# Designing a minibinder against a bacterial DUF1330 domain-containing protein

Target sequence: MATYLVGHIRIKDAILWQQYVDGVRESLRAFAAEVVFRGAKTAVLAGEHPYEQVVLIHFADQAMLQQWFSSQEYQSLIPLRDRAAEVMIASYEG

Starting design, a 65-residue minibinder: SLENRPSGEYSEEELVAMFLGFVRRRAATAKSEEERRRRYEIMMRIAEGNGWSPEVKEEVRKAFQ

Folding the sequences together gives this model.
């Protein structure tokens, strides 16, 4: 079943964030994954949503997303991620 | 290989080892000199952004020689 990662981002350091994004792109190459959307929030139409940007990454299934997220490649980027931004990351099936 | 654990449970030594494995794979699978140079720059910037030592940066350089 197709699986999507949705990342919500509030950037703290734009230079570090770009370095993280570049690293993520390199780490995704072995996992049959595709960044399908990246954008800036324009409005909150209902509810509360404090984040500024969103990314959507497609994975073939939940197992592939879990393998990537737990990979040594991605895990090694987490200190950079946390210095660069506040994030909320969730996965969805559909 | 290292156990798969949540962020913040790995020591700096473990994170560096994971990163250098990643670096060596990206160096070994580059298909052109332009691709090797671009990957080198990305990996070096990541090491700098993580605040890692000159010794770690030297390992990045060695992997891309």

The site is a helical surface of the target. The binder's first helix lies along target Q72, E73, Q75 and P79, with F22 also reaching target E26 and S27. Its second helix covers target Q19, D22 and E26, sets I46 against target L77 and L80, and hydrogen bonds to target L80 and R83. Binder R25 forms a salt bridge with target E73, as R26 and R39 do with target E26, although those two also sit near the like-charged target R29.

Every structure and binding outcome here is computed, not measured. Residues belong to the binder unless marked as the target's.

## L15->Y, M18->L and F22->V

Together these replacements improve predicted affinity over the starting design. Y15 extends the leucine's contact with target P79 to Q75 and I78, plausibly because a ring covers more surface. L18 keeps target Q72 but releases Q75, and the smaller V22 trades target E26 and S27 for Q72 while keeping E73. R25 gains a hydrogen bond to target Q72. R26 now packs on target E26 without a salt bridge, and both R26 and R39 clear target R29. Credit cannot be divided, and all three carry forward.

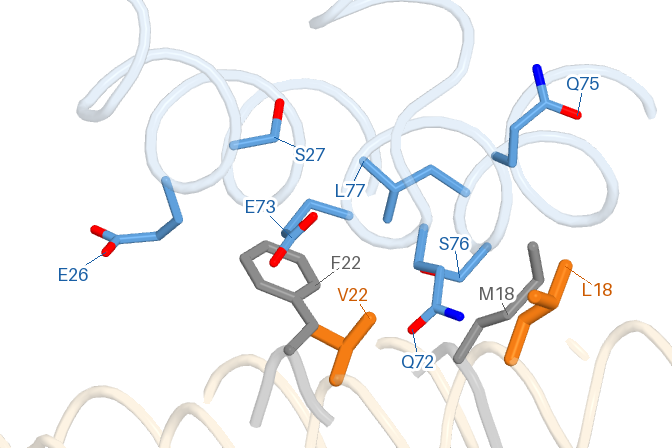
F22->V and M18->L near target E26, Q72, E73 and Q75, with old side chains gray, new ones orange and target residues blue. Throughout, dashed lines are the polar contacts of just the one model drawn; the text counts only contacts that most of the models share.

## Y15->N, V22->A and R26->M

This variant is predicted to bind less favorably than the best design so far and is dropped. N15 keeps only target P79, and R25 loses its hydrogen bond to target Q72. A22 retains the valine's partners, while M26 adds target E73 to E26. New contacts from the N-terminal loop to target Q75 and D82 apparently do not repay the losses along the first helix.

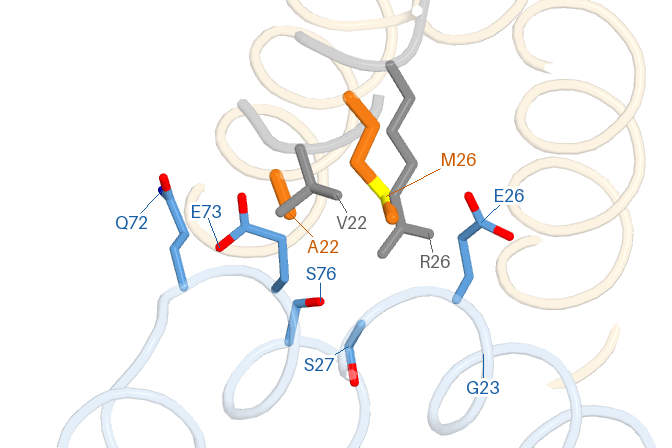
V22->A and R26->M beside target E26, Q72 and E73.

## Y10->G, F19->K and R45->N

Relative to the best design so far, this is predicted to be a far poorer binder, and it is discarded. No reliable pose emerges. Y10 and F19 only graze target Q75 and S76, respectively, so removing their rings may harm the binder's own fold. Asparagine may also be too short to replace R45 against target Q19.

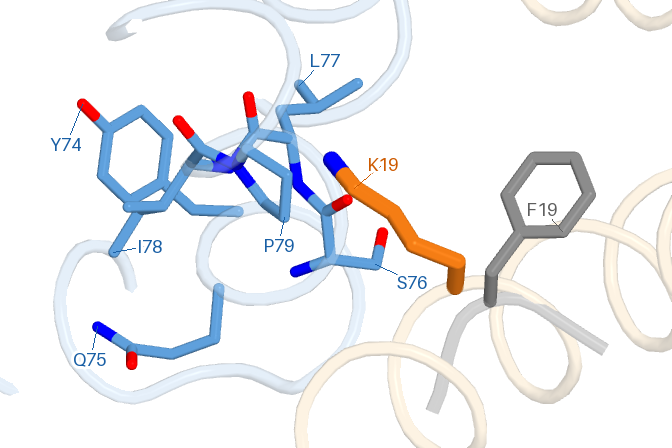
F19->K laid onto the earlier pose, near target Q75, S76 and L77.

## S1->L, S7->R and G49->Y

With the best design so far as the baseline, these replacements sharply lower predicted affinity and are not kept. The binder's placement becomes uncertain. The loop serines have little or no target contact, but G49 lies just off target L16, Q19, L80 and R83, where a tyrosine may not fit.

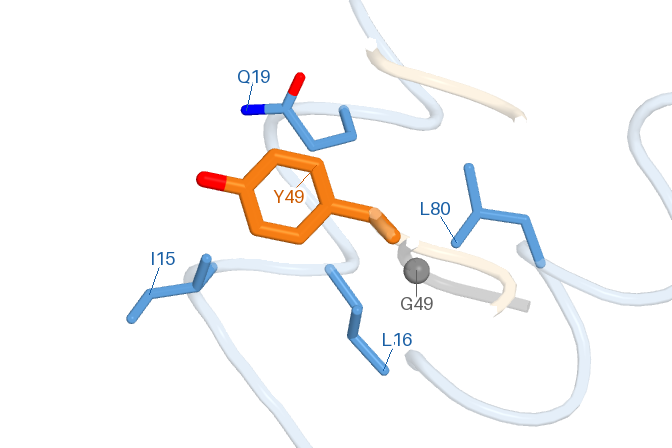
G49->Y with target L16, Q19 and L80.

## N4->F, V22->Y and I46->V

This combination greatly weakens predicted affinity and is set aside. The pose shifts: Y22 leaves target Q72 and E73 for S76, L77 and L80, while V46 moves from target L77 and L80 to L16. F4 finds target L65, Q66 and F69, but R25 loses its bonds to target Q72 and E73. The large ring seems to claim the patch that the isoleucine occupied.

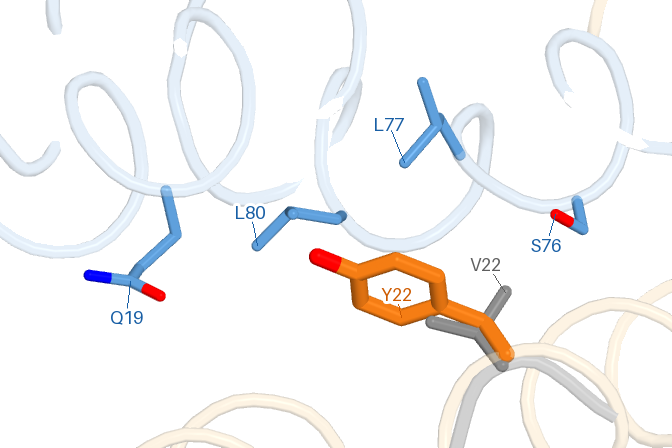
V22->Y near target S76, L77 and L80, with the old binder laid onto the new pose.

## G21->N and I42->L

The modelled complex is more favorable than that of the best design so far, and both replacements carry forward. I42 packs only on target E26, whereas L42 also covers target D22 and G23. Leucine branches farther from the backbone, which may help it fill the space over that glycine. N21 merely brushes target Q72, and W52 gains packing on target P79. Neither replacement is tested alone.

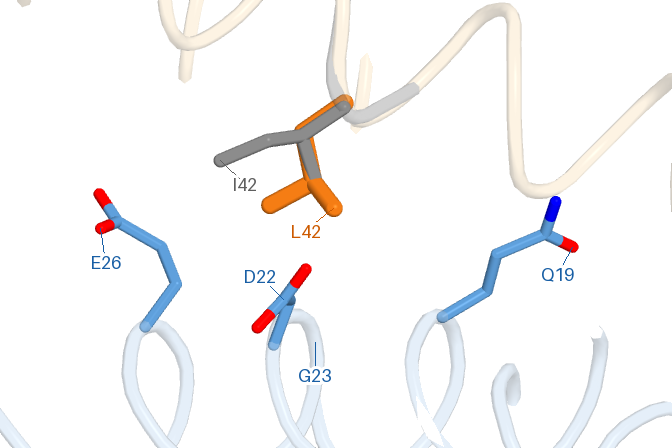
I42->L against target D22, G23 and E26.

## S7->P and N50->V

This pair yields a binder predicted to be about equivalent to the best design so far, which stays in place. P7 gives a previously free position contacts with target F69 and S70. V50 loses the asparagine's hydrogen bond to the target L80 backbone but packs on target P79 and L80, and its own backbone bonds to target R83. Nonpolar packing may offset the lost polar contact.

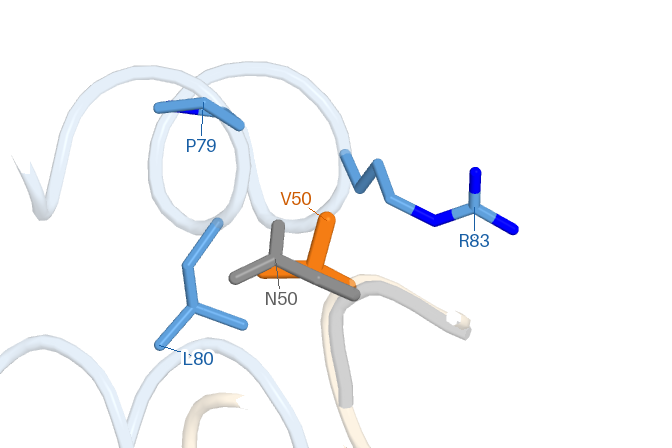
N50->V beside target P79, L80 and R83.

## R5->H, R26->V and R39->K

Predicted affinity falls far below that of the best design so far, so the variant is dropped. It finds no dependable pose. R5 has no steady target contact, but R26 packs on target E26 and R39 pairs with its charge. Shortening both may undo that part of the interface, even though lysine stays positive.

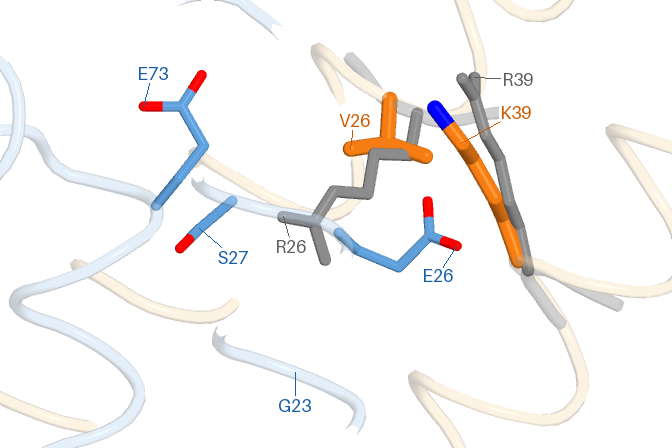
R39->K and R26->V near target E26, S27 and E73.

## L2->Q, L18->M and L42->F

These replacements leave predicted affinity roughly as it is and are not adopted. Q2 gives up the leucine's contact with target F69, while M18 adds target Q75 to Q72. F42 keeps target D22 and G23 but loses E26, as do R26 and R39, and I46 exchanges target L77 for Q19. The contacts alone do not explain why these losses cost so little.

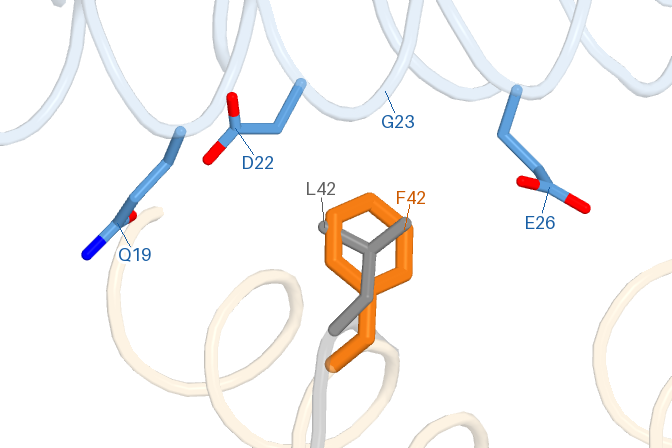
L42->F beside target D22, G23 and E26.

## R45->N, I46->W and N50->K

This variant is computed to bind far less favorably than the best design so far and is discarded. Its pose is unresolved. The replacements remove R45, which packs on target Q19 and by now pairs with target D22, as well as I46 on target L77 and L80 and N50 at the L80 backbone. Tryptophan may crowd the leucines, and lysine may be repelled by target R83.

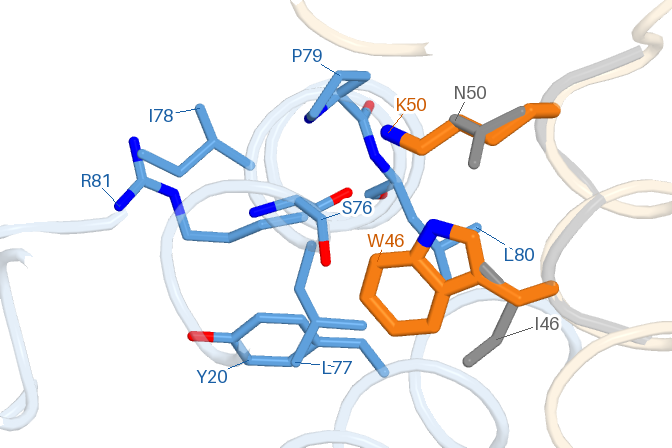
I46->W and N50->K laid onto the earlier pose, near target L77, P79 and L80.

## E3->S and L18->H

Compared with the best design so far, this is predicted to be a poorer binder and is not kept. H18 still packs on target Q72 and adds a hydrogen bond to it, while the once free position 3 skims target M88 and I89. The contacts show no obvious cause, though partly burying a polar ring may cost more than its bond returns.

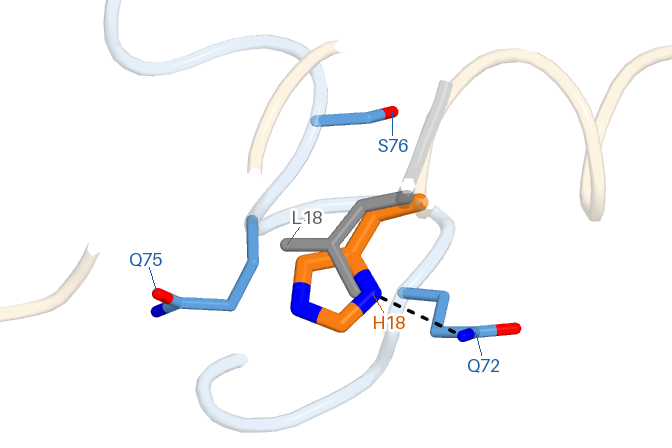
L18->H near target Q72, Q75 and S76.

## R5->I and R25->I

Against the best design so far, this pair lowers predicted affinity and is dropped. I25 has no steady target contact, forfeiting the arginine's hydrogen bond to target Q72 and salt bridge with target E73. I5 picks up target F69 and N21 bonds to target Q72, but these appear not to replace a long, positive side chain serving both polar neighbors.

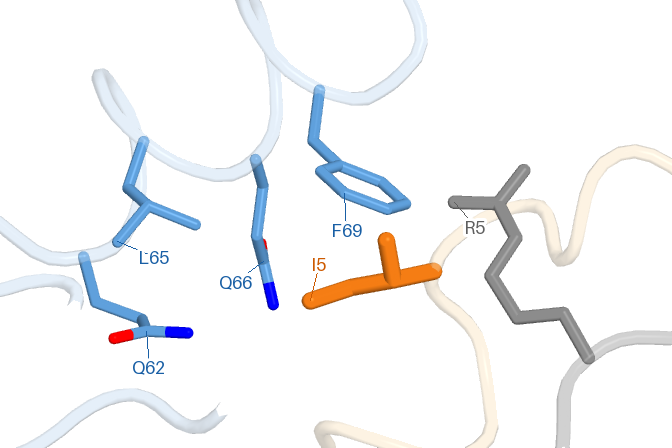
R5->I near target L65, Q66 and F69, with the old binder laid onto the new pose.

## S1->D, L42->M and N50->R

This set severely weakens predicted affinity and is left behind. The binder cannot be placed with confidence. S1 has no steady target contact, so suspicion falls on the others: flexible methionine may fit target D22, G23 and E26 less snugly than leucine, and arginine puts a positive charge near target R83 in place of the asparagine's bond to target L80.

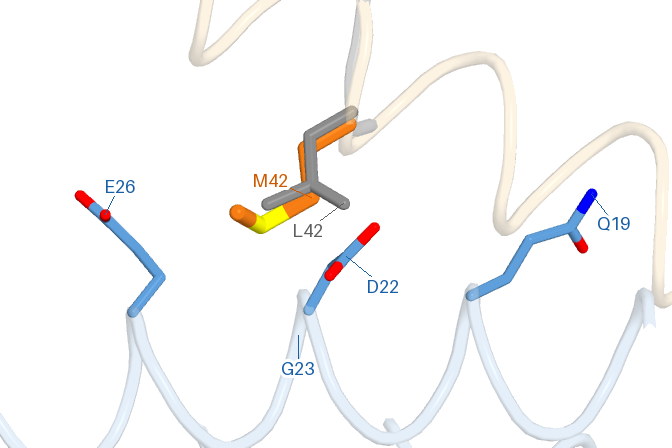
L42->M laid onto the earlier pose, beside target D22, G23 and E26.

## L42->G, R45->K and I46->Y

This variant is expected to bind much less favorably than the best design so far and is discarded. No credible pose remains. Glycine removes the side chain covering target D22, G23 and E26 and can loosen a helix, while tyrosine brings bulk and a hydroxyl to target L77 and L80. Lysine preserves the charge near target D22 and is the mildest change.

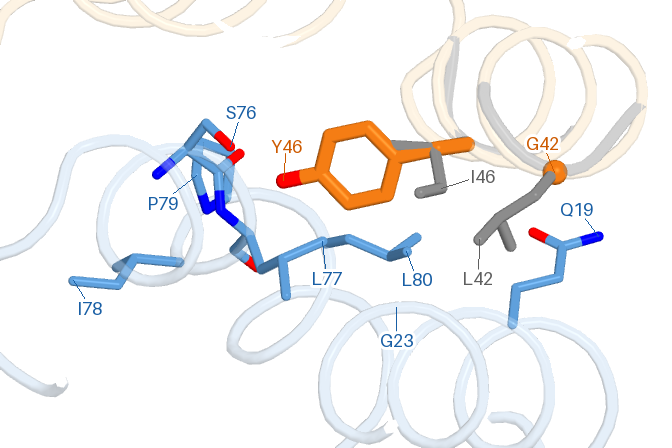
I46->Y and L42->G laid onto the earlier pose, near target G23, L77 and L80.

## E3->K, L18->I and N50->D

The predictions make this a far poorer binder than the best design so far, and it is dropped. Most contacts nevertheless survive. D50 keeps the hydrogen bond to target L80 and adds target P79, I18 adds target S76 to Q72, and K3 just reaches target S70 and S71. W52 loses target P79. A charge buried beside nonpolar residues could contribute, but the contacts do not account for so large a fall.

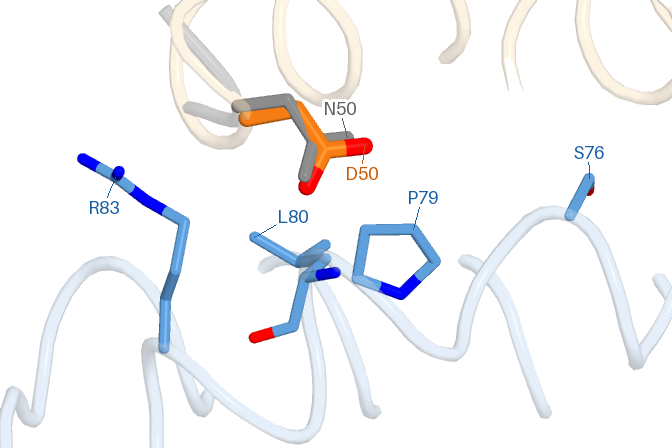
N50->D beside target P79, L80 and R83.

## Y15->L, R39->H and R45->T

From the baseline of the best design so far, predicted affinity drops steeply, and the variant is not kept. The pose is again uncertain. The ring spanning target Q75, I78 and P79 is gone, as are the arginines paired with target E26 and D22. Leucine holds a pose at position 15 in the starting design, so losing both charges may matter more.

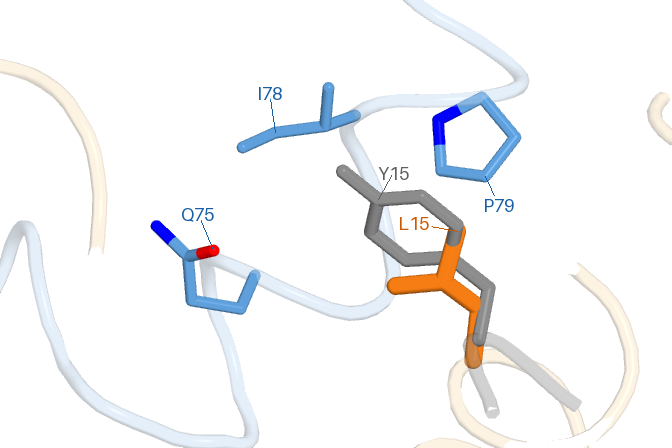
Y15->L with target Q75, I78 and P79.

## E14->D, R26->Y and R45->K

These replacements improve predicted affinity over the best design so far and carry forward. Y26 packs on target E73 as well as E26, its ring plausibly lying across both glutamates' carbon chains. K45 keeps target Q19 but loses the salt bridge with target D22, and position 14 stays out of contact. Target R83 gains a salt bridge from E12 and a hydrogen bond from N50, so the benefit may be spread across the interface.

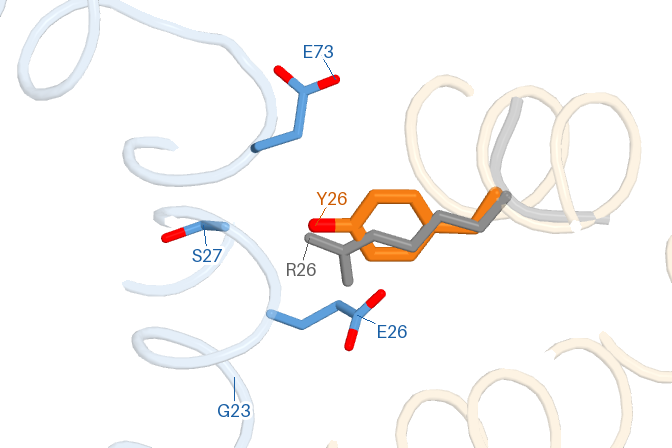
R26->Y beside target E26 and E73.

## P6->Q, V22->T and L42->H

Modelled binding is far less favorable than for the best design so far, and the variant is set aside. It has no trustworthy pose. P6 makes no steady target contact, but V22 packs on target Q72 and E73, and L42 on target D22, G23 and E26. Both become more polar, which may make them costlier to bury.

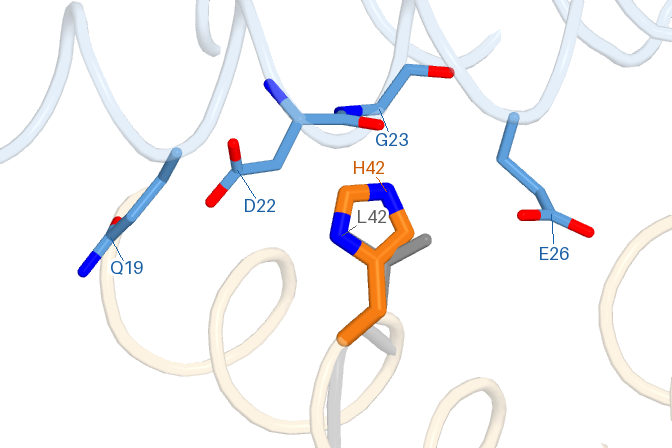
L42->H laid onto the earlier pose, near target D22, G23 and E26.

## S1->E, F19->Y and I46->M

Relative to the best design so far, this is predicted to be a poorer binder and is dropped. M46 keeps target L77 but loses L80, suggesting that branched isoleucine spans the pair better. Position 1 remains free, and Y19, like the phenylalanine, only grazes target S76, so its hydroxyl finds no evident partner.

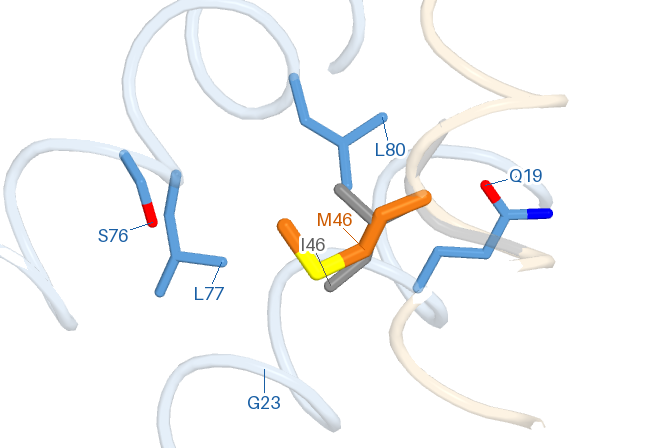
I46->M near target L77 and L80.

## The final design

The best design overall carries L15->Y, M18->L, F22->V, G21->N, I42->L, E14->D, R26->Y and R45->K. It is predicted to bind far better than the start, with a confidently modelled interface.

Final sequence: SLENRPSGEYSEEDYVALFLNVVRRYAATAKSEEERRRRYELMMKIAEGNGWSPEVKEEVRKAFQ

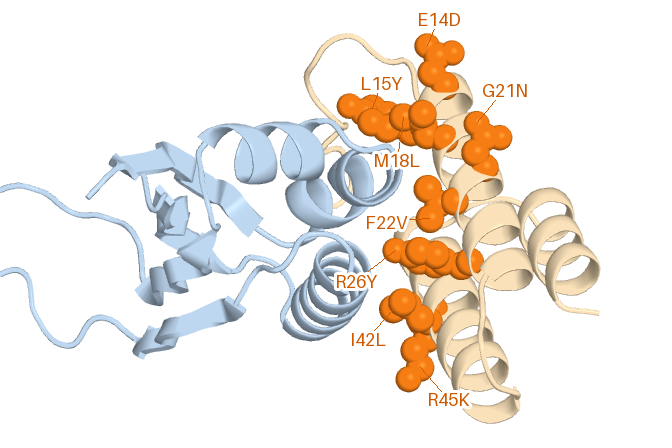
The whole final complex, with the target pale blue, the binder pale orange and side chains that differ from the start as orange spheres.

## What this target wants

Every variant combines replacements, so preferences at single positions are inferences. On the first helix, the predictions favor an aromatic ring at 15 over target Q75, I78 and P79, leucine or perhaps methionine at 18 against target Q72, and a compact valine at 22. They favor arginine at 25 for target Q72 and E73, and tyrosine at 26 across target E26 and E73.

On the second helix, they favor leucine at 42 over target G23, with phenylalanine tolerated, a long positive side chain at 45 along target Q19, and isoleucine at 46 on target L77 and L80. Position 50 suits a small neutral residue, asparagine or valine, with W52 nearby on target P79. Salt bridges flank this packing, from E12 to target R83 and from R38 and R39 to target E26. Some repulsion may remain, since both arginines lie near target R29 and E35 lies near target E26.

The predictions argue against a charge at 50, a large ring at 46 or 49, polar residues at 18, 22 or 42, and giving up R25. Extra contacts from the N-terminal loop bring no evident predicted gain, so the two helices deserve the most attention.